The target was a bacterial ligand-binding SRPBCC domain-containing protein.

Target sequence: MKIIIETSVEQDYLQVKSGFDQTLFSKLSPPFPPVKLLRFDGSAKGDVVTLELNFLFFKQKWTSEITDDQTNDKEFYFIDEGVELPFFLKSWQHKHRIIKNGTGSIIRDEITYQGPLGIMTLLLYPAIYLQFLYRKPIYKKIFKK

Starting binder sequence: QLESFAEEIRRARRRFRRMIERLAARAAARSGPRLGRFIRRAARKYLEFIDFMADTLIERLRYLLKD

Predicted complex (target, then binder):
Amino acid sequence: MKIIIETSVEQDYLQVKSGFDQTLFSKLSPPFPPVKLLRFDGSAKGDVVTLELNFLFFKQKWTSEITDDQTNDKEFYFIDEGVELPFFLKSWQHKHRIIKNGTGSIIRDEITYQGPLGIMTLLLYPAIYLQFLYRKPIYKKIFKK
Amino acid sequence: QLESFAEEIRRARRRFRRMIERLAARAAARSGPRLGRFIRRAARKYLEFIDFMADTLIERLRYLLKD
Repeated sequence: MKIIIETSVEQDYLQVKSGFDQTLFSKLSPPFPPVKLLRFDGSAKGDVVTLELNFLFFKQKWTSEITDDQTNDKEFYFIDEGVELPFFLKSWQHKHRIIKNGTGSIIRDEITYQGPLGIMTLLLYPAIYLQFLYRKPIYKKIFKK
Repeated sequence: QLESFAEEIRRARRRFRRMIERLAARAAARSGPRLGRFIRRAARKYLEFIDFMADTLIERLRYLLKD
């Protein structure tokens, strides 16, 4: 299942790149499930990010590795891939793109995921879609000029 | 700002409702009357949960975007 969500922001793509840090990640975290950031290396290839998801009666880890990153004259991107996932995910890839657009940028979230069963993949779609829609107003506020 | 996001949420909610209702209707049609009623009830509860998620995210955004 693939989800693509784009957000237009006012800052130039290199300014936006410098703002993709731990503080931004904290602001993007939704209220549920509660998420604790256990490790955040950065967004360069080989960097690791570990989250702890609290589901009331038990906790789950979500560990991603950055498998690629590139900056060129058109965009900055990095790709995170799930290496340790909660039980309801079989696979996870999130390509973060920050694309030059005139004097501003487009932040493009490209998510590819699969649940352990086809029905679980479909049932996850509304929740995942909402989580990434939630980011849009936050991006617009943080990356204003 | 928040009104533009609320509009996107309303469109997404309608899309989610159509998808889940179609899925439940197909599954219920392949089931006996008792299991079919359970499937439709479960789908309705799931959509209520999705609506609760959306409402909670909007409330969080009202707080975060206030300043």

All structures and binding effects described here came from computation rather than measurement.

## Mutant 1

With proline in place of Phe16, leucine in place of Met19 and serine in place of Asp55, the binder ended up with far worse predicted binding than the starting design, which remained the reference.

In the binder's first helix, Phe16 had lain against the target's Tyr125, Pro126, Tyr129 and Leu130. Proline kept only Tyr125 and Pro126, and Leu19 lost methionine's hold on that same pair. Position 55 stayed clear of the target. Proline lacks the backbone hydrogen-bond donor a helix needs, making it a plausible but unproven culprit.

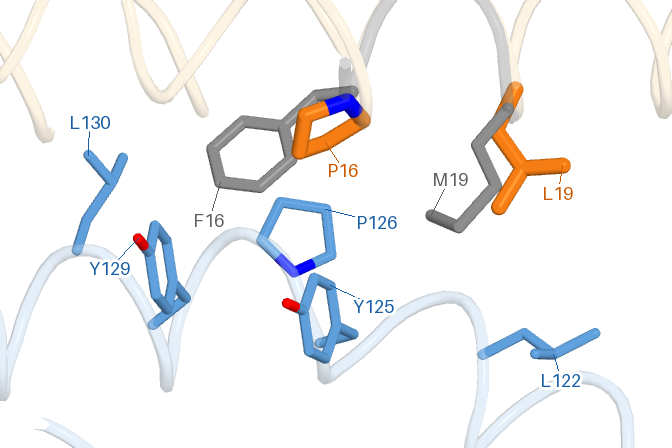
Proline in place of Phe16 and leucine in place of Met19 near the target's Tyr125, Pro126 and Tyr129, with old side chains gray, new ones orange and target residues blue. The close-ups each come from a single predicted structure, whose polar contacts are dashed; the description keeps to bonds found in a majority of the models.

## Mutant 2

Tryptophan in place of Phe16, phenylalanine in place of Met19 and methionine in place of Leu61 left predicted affinity about level, and the reference stood.

Trp16 traded the target's Tyr129 and Leu130 for Leu122, while Phe19 left Tyr125 and Pro126, also for Leu122. Met61 kept leucine's partners. The larger rings seemed to redistribute hydrophobic contact without improving it.

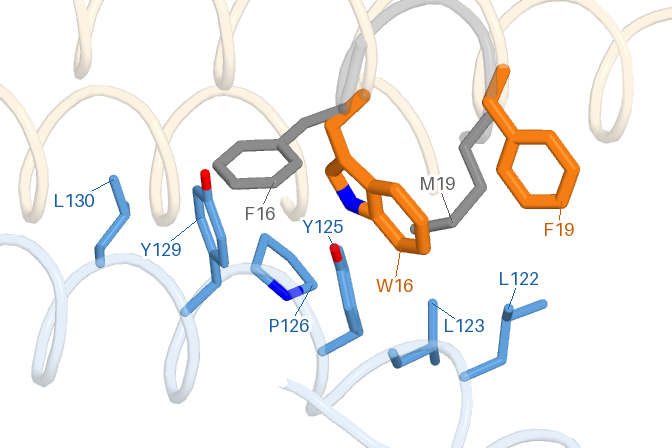
Tryptophan in place of Phe16 and phenylalanine in place of Met19, with the target's Leu122, Tyr125 and Pro126.

## Mutant 3

The predicted effect of histidine in place of Phe5 and methionine in place of Leu57 was stronger binding. This mutant became the reference.

His5 still met the target's Pro137 but gave up Leu133 and Tyr134. In the binder's second helix, Met57 rested on the target's Pro31, Leu130 and Tyr134, as leucine had. Elsewhere, the binder's Phe49 and Phe52 reached the target's Phe32, though Arg60 lost its hydrogen bond to the target's Tyr134. Flexible methionine may have let the helix settle better, but neither substitution was tested alone.

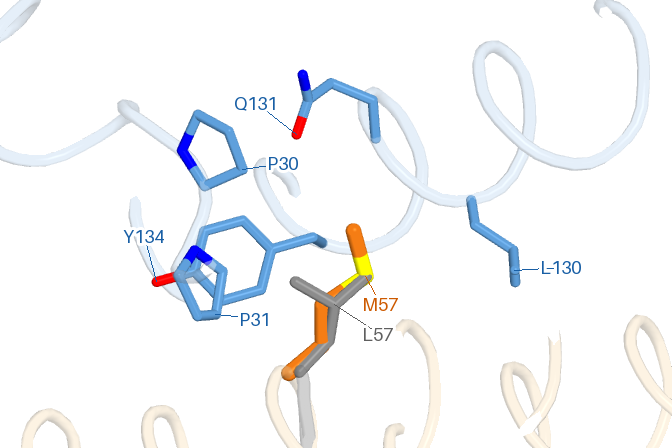
Methionine in place of Leu57, with the target's Pro31, Leu130, Gln131 and Tyr134.

## Mutant 4

The binder bearing glycine in place of Phe16, histidine in place of Tyr46 and leucine in place of Met53 was predicted to engage the target more tightly than the reference, and replaced it.

Gly16 only grazed the target's Pro126, giving up the ring's broad contact. His46 preserved tyrosine's hydrogen bond to the target's Leu123 backbone, and Leu53 touched both Phe32 and Ala127, where methionine had reached only Ala127. The binder's Met19, Ile20 and Leu23 gained the target's Tyr125, Pro126 and Ile119, respectively. Removing the ring may have let these neighbors move in, though the credit belonged to the three substitutions together.

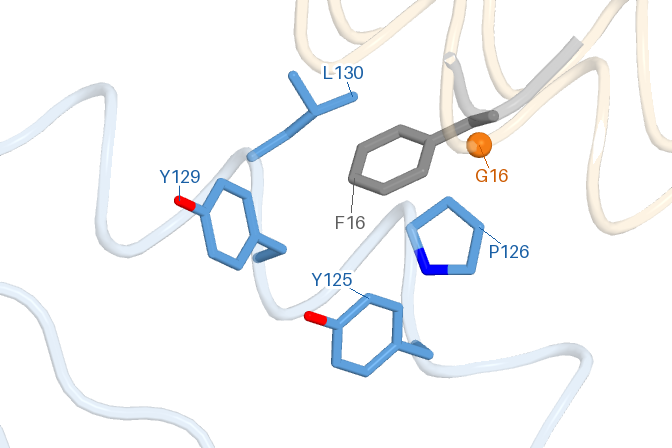
Glycine in place of Phe16, with the target's Tyr125, Pro126, Tyr129 and Leu130.

## Mutant 5

Serine in place of Arg60 with glutamate in place of Leu61 gave a mutant that might well bind less tightly than the reference, going by the prediction. It was set aside.

Ser60 exchanged arginine's hydrogen bond to the target's Ser29 backbone for one to Tyr134. Glu61 stayed against the target's Tyr134 and Pro137 but lost Ile138. A charge on this largely nonpolar patch probably suited it less than leucine did.

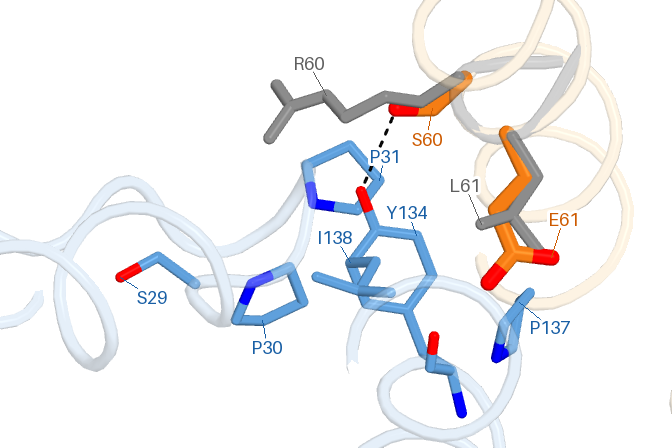
Serine in place of Arg60 and glutamate in place of Leu61, with the target's Ser29, Tyr134, Pro137 and Ile138.

## Mutant 6

For glutamate in place of both Gly16 and Leu65, the predicted binding outlook was strongly negative, and neither was kept.

Glu16 reached the target's Tyr125 and Pro126, more than glycine had managed, but likely paid for holding a charge against them. Near the end of the binder's second helix, Glu65 lost leucine's contacts with the target's Pro137 and Lys141. A nearby lysine did not guarantee a salt bridge.

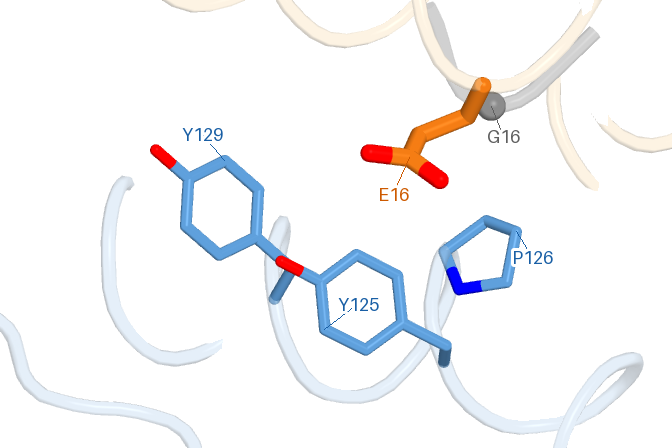
Glutamate in place of Gly16, with the target's Tyr125, Pro126 and Tyr129.

## Mutant 7

Given tryptophan in place of Ile50, serine in place of Ala54 and methionine in place of Leu61, the binder came out far worse in predicted binding. The reference stayed.

Trp50 added the target's Leu130 to isoleucine's Pro126 and Ala127, while Ser54, like alanine, only brushed Leu130. Met61 retained just the target's Pro137, losing Tyr134 and Ile138. The binder's His46 lost its hydrogen bond to the target, and Ile20 left the target's Pro126. Since Met61 had kept its contacts in mutant 2, bulky tryptophan may have wedged the surfaces apart.

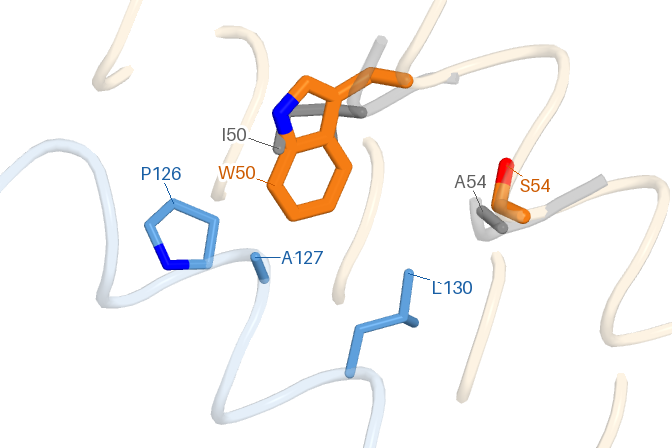
Tryptophan in place of Ile50 and serine in place of Ala54, with the target's Pro126, Ala127 and Leu130.

## Mutant 8

Alanine in place of Arg13, leucine in place of Ala27 and alanine in place of Glu59 produced no clear change in predicted affinity, so none was carried forward.

All three sat at or beyond the interface's edge. Position 13 skimmed the target's Leu130 before and after, Leu27 made a faint new contact with its Ile119, and position 59 had no lasting partner.

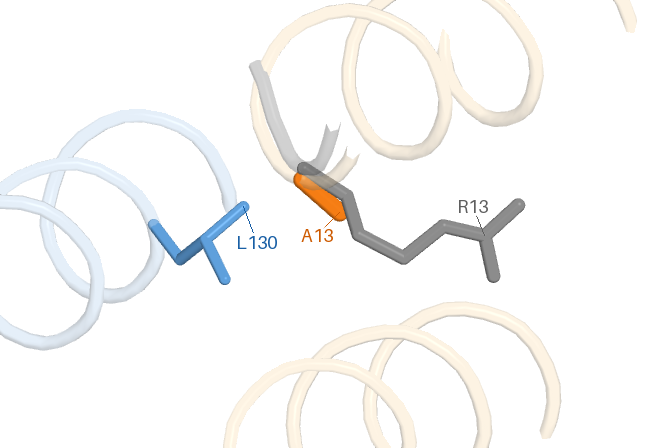
Alanine in place of Arg13, with the target's Leu130.

## Mutant 9

The expected effect of phenylalanine in place of Ile20, tyrosine in place of Leu23 and isoleucine in place of Met57 was much weaker binding. The reference was retained.

Phe20 shifted from the target's Pro126 to Leu123, while Tyr23 kept leucine's Ile119 and Leu122. Ile57 lost the target's Gln131, which methionine touched in the current reference. The binder's Met19 also left the target's Pro126, and Arg60 lost its backbone hydrogen bond to the target. Two new rings and a side chain branched near the backbone may have disturbed the fit of both helices.

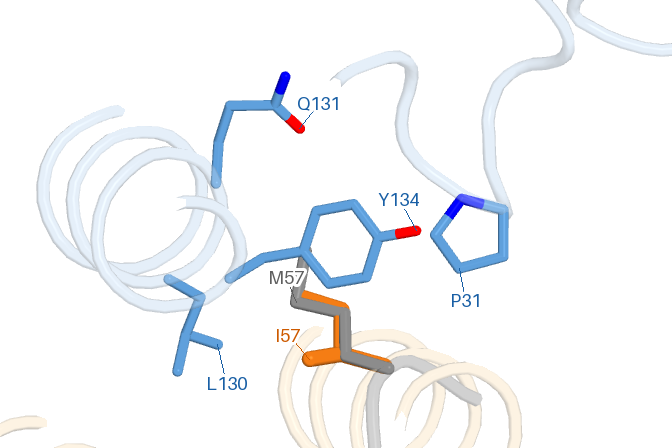
Isoleucine in place of Met57, with the target's Pro31, Leu130, Gln131 and Tyr134.

## Mutant 10

Carrying isoleucine in place of Ala6 and aspartate in place of Glu7, the binder was predicted to hold the target about as tightly as the reference, which stayed in place.

Neither of these first-helix positions made lasting contact with the target, before or after, which probably explained the indifference.

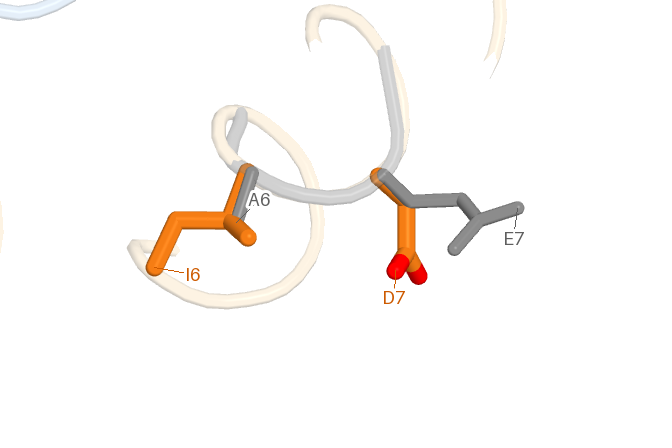
Isoleucine in place of Ala6 and aspartate in place of Glu7, with no target residue close enough to draw.

## Mutant 11

The mutant with lysine in place of Ile9 and valine in place of Ile20 was predicted to bind far less tightly than the reference, and was dropped.

Ile9 had nestled against the target's Leu133, whereas lysine only glanced off Leu133 and Leu130, hydrophobic residues with nothing to offer its charge. The shorter Val20 moved from the target's Pro126 to Leu123, and the binder's Leu23 lost the target's Ile119. Both substitutions plausibly loosened the first helix's modelled grip.

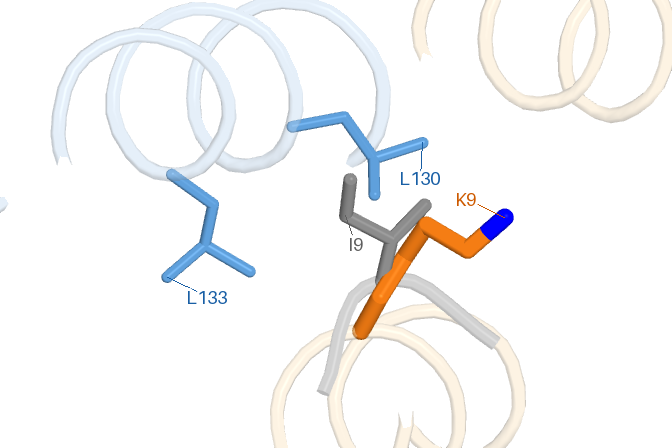
Lysine in place of Ile9, with the target's Leu130 and Leu133.

## Mutant 12

With alanine in place of Arg13 and leucine in place of Ala27, the computed binding outlook was neutral, leaving the reference unchanged.

This repeated mutant 8 while keeping the binder's Glu59. Ala13 and Leu27 again made only marginal contact with the target's Leu130 and Ile119. The matching outcomes suggested that position 59 mattered little.

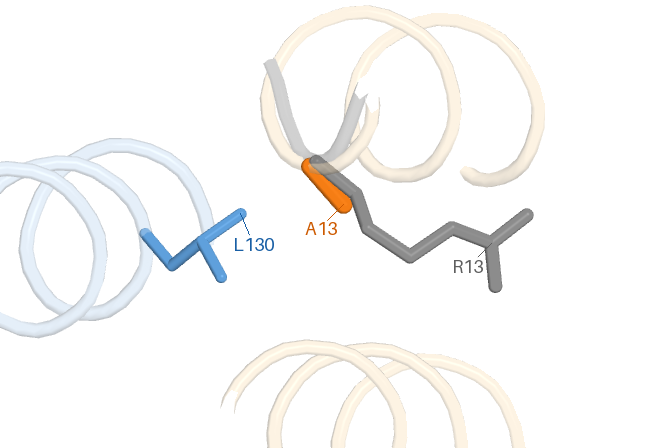
Alanine in place of Arg13, beside the target's Leu130.

## Mutant 13

After serine went in place of Gln1 and aspartate in place of Glu7, the binder ended up with about the same predicted binding. Neither was adopted.

Position 1, at the binder's very tip, had no stable partner on the target with either side chain, and nor did position 7. These polar swaps apparently had little to disturb.

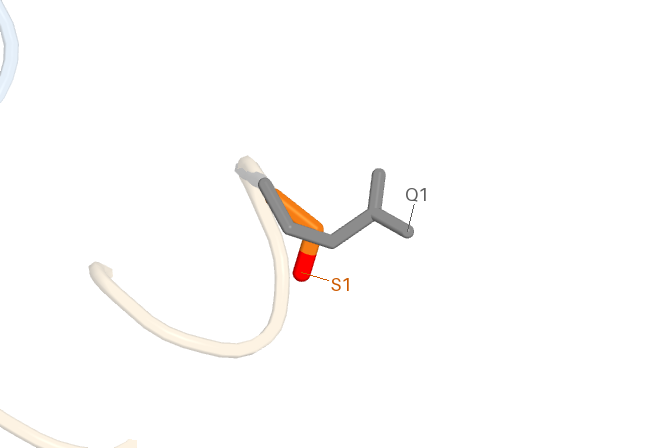
Serine in place of Gln1, with no target residue near enough to show.

## Mutant 14

Serine in place of Arg30 and glutamine in place of Met57 left predicted affinity on a par with the reference, which was kept.

Position 30 stayed off the target. Gln57 preserved methionine's contacts with the target's Pro31, Leu130 and Tyr134, and formed hydrogen bonds to Gln131 and the Leu130 backbone. Glutamine has a similar length and flexibility, and those bonds may have just offset the cost of burying its polar end.

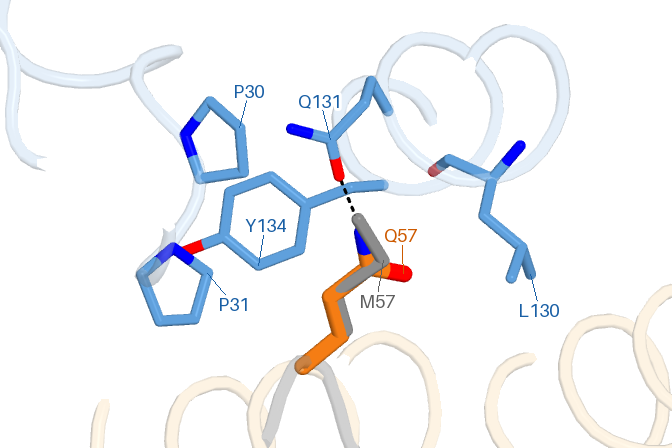
Glutamine in place of Met57, with the target's Pro31, Leu130, Gln131 and Tyr134.

## Mutant 15

The computed effect of serine in place of His5 and lysine in place of Arg13 was that binding became neither stronger nor weaker, so the reference held.

Ser5 kept the target's Pro137 but lost Lys140, which histidine touched in the reference. Lys13 brushed the target's Leu130 as arginine had. Position 5 did not appear to need a ring.

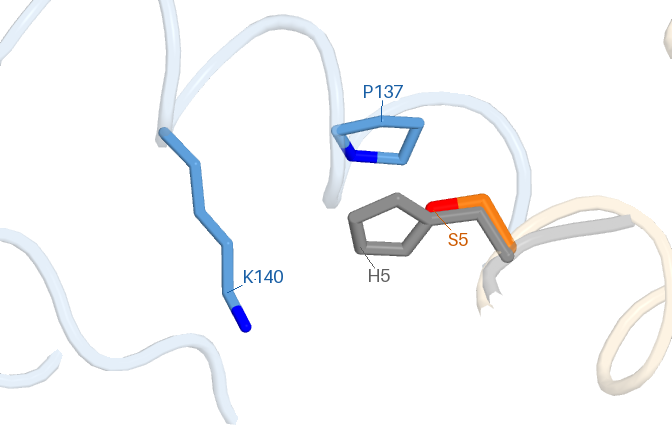
Serine in place of His5, with the target's Pro137 and Lys140.

## Mutant 16

The binder bearing methionine in place of Ile20 and tryptophan in place of His46 was expected to engage the target less tightly than the reference, and was not kept.

Trp46 maintained the hydrogen bond to the target's Leu123 backbone. Met20, like phenylalanine and valine before it, left the target's Pro126 for Leu123, and the binder's Met19 lost Pro126 too. The recurrence suggested that isoleucine fitted best here, although position 20 was never changed alone.

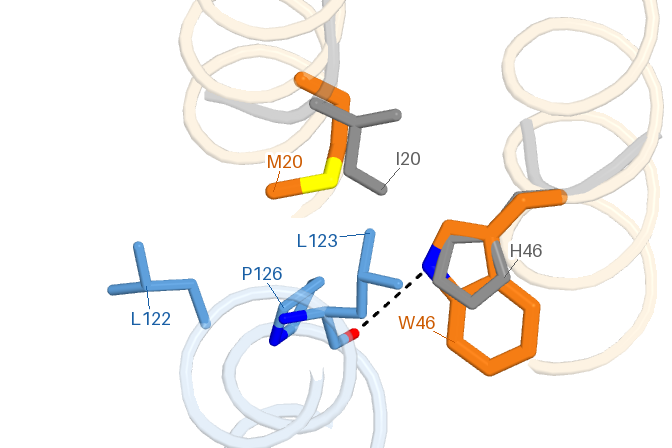
Methionine in place of Ile20 and tryptophan in place of His46, with the target's Leu122, Leu123 and Pro126.

## Mutant 17

Methionine in place of Ile9 with valine in place of Leu53 made a mutant that, by prediction, might well bind less tightly than the reference. It too was set aside.

Met9 added the target's Leu130 and Tyr134 to Leu133, but Val53 lost leucine's contacts with Phe32 and Ala127. Valine was probably too short to span that gap, and the extra contact at position 9 did not appear to compensate.

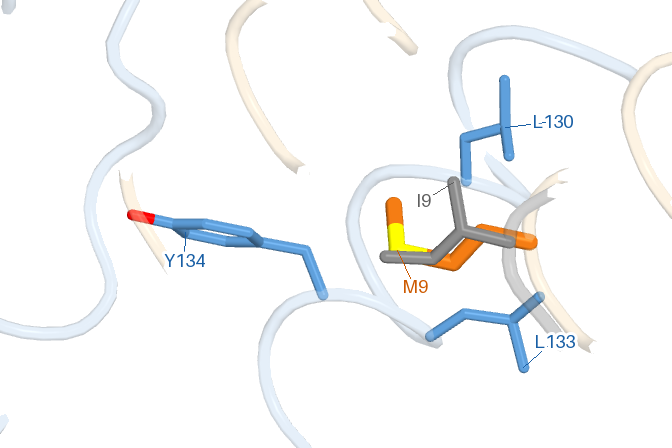
Methionine in place of Ile9, with the target's Leu130, Leu133 and Tyr134.

## What the predictions favored

The best design was mutant 4, which carried His5, Gly16, His46, Leu53 and Met57. Its modelled interface was confident, and its predicted binding was far better than the starting design's.

Final binder sequence: QLESHAEEIRRARRRGRRMIERLAARAAARSGPRLGRFIRRAARKHLEFIDFLADTMIERLRYLLKD

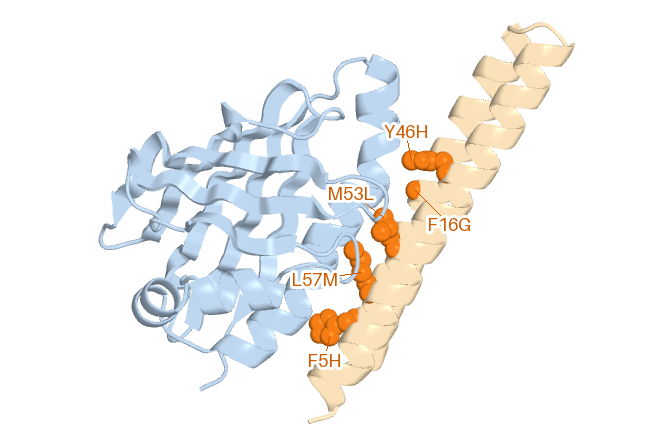
The whole final complex, with the target pale blue, the binder pale orange and side chains that differ from the start as orange spheres.

The predictions favored a mostly hydrophobic face of medium-sized side chains, though substitutions always came in groups. On the binder's first helix, Ile9 covered the target's Leu133, while Met19, Ile20 and Leu23 lined the stretch from Ile119 to Pro126, with glycine leaving room at position 16. On the second, Ile50 met the target's Pro126 and Ala127, Phe49, Phe52 and Leu53 gathered around its Phe32, and Leu61, Leu64 and Leu65 covered the patch from Tyr134 to Lys141. Position 57 did well with a long, flexible methionine or glutamine.

Polar links complemented this face: the binder's Glu8 paired with the target's Lys136, and His46, Arg60 and Leu64 hydrogen-bonded to its Leu123, Ser29 and Lys141. Peripheral positions such as 7, 13 and 59 were tolerant but offered no gain.

The predictions disfavored mutants with a charge at binder position 9, 16, 61 or 65, proline at 16, tryptophan at 50, valine at 53, or any tested replacement for Ile20. They appeared to reward side chains that let their neighbors fit over those that simply touched more of the target.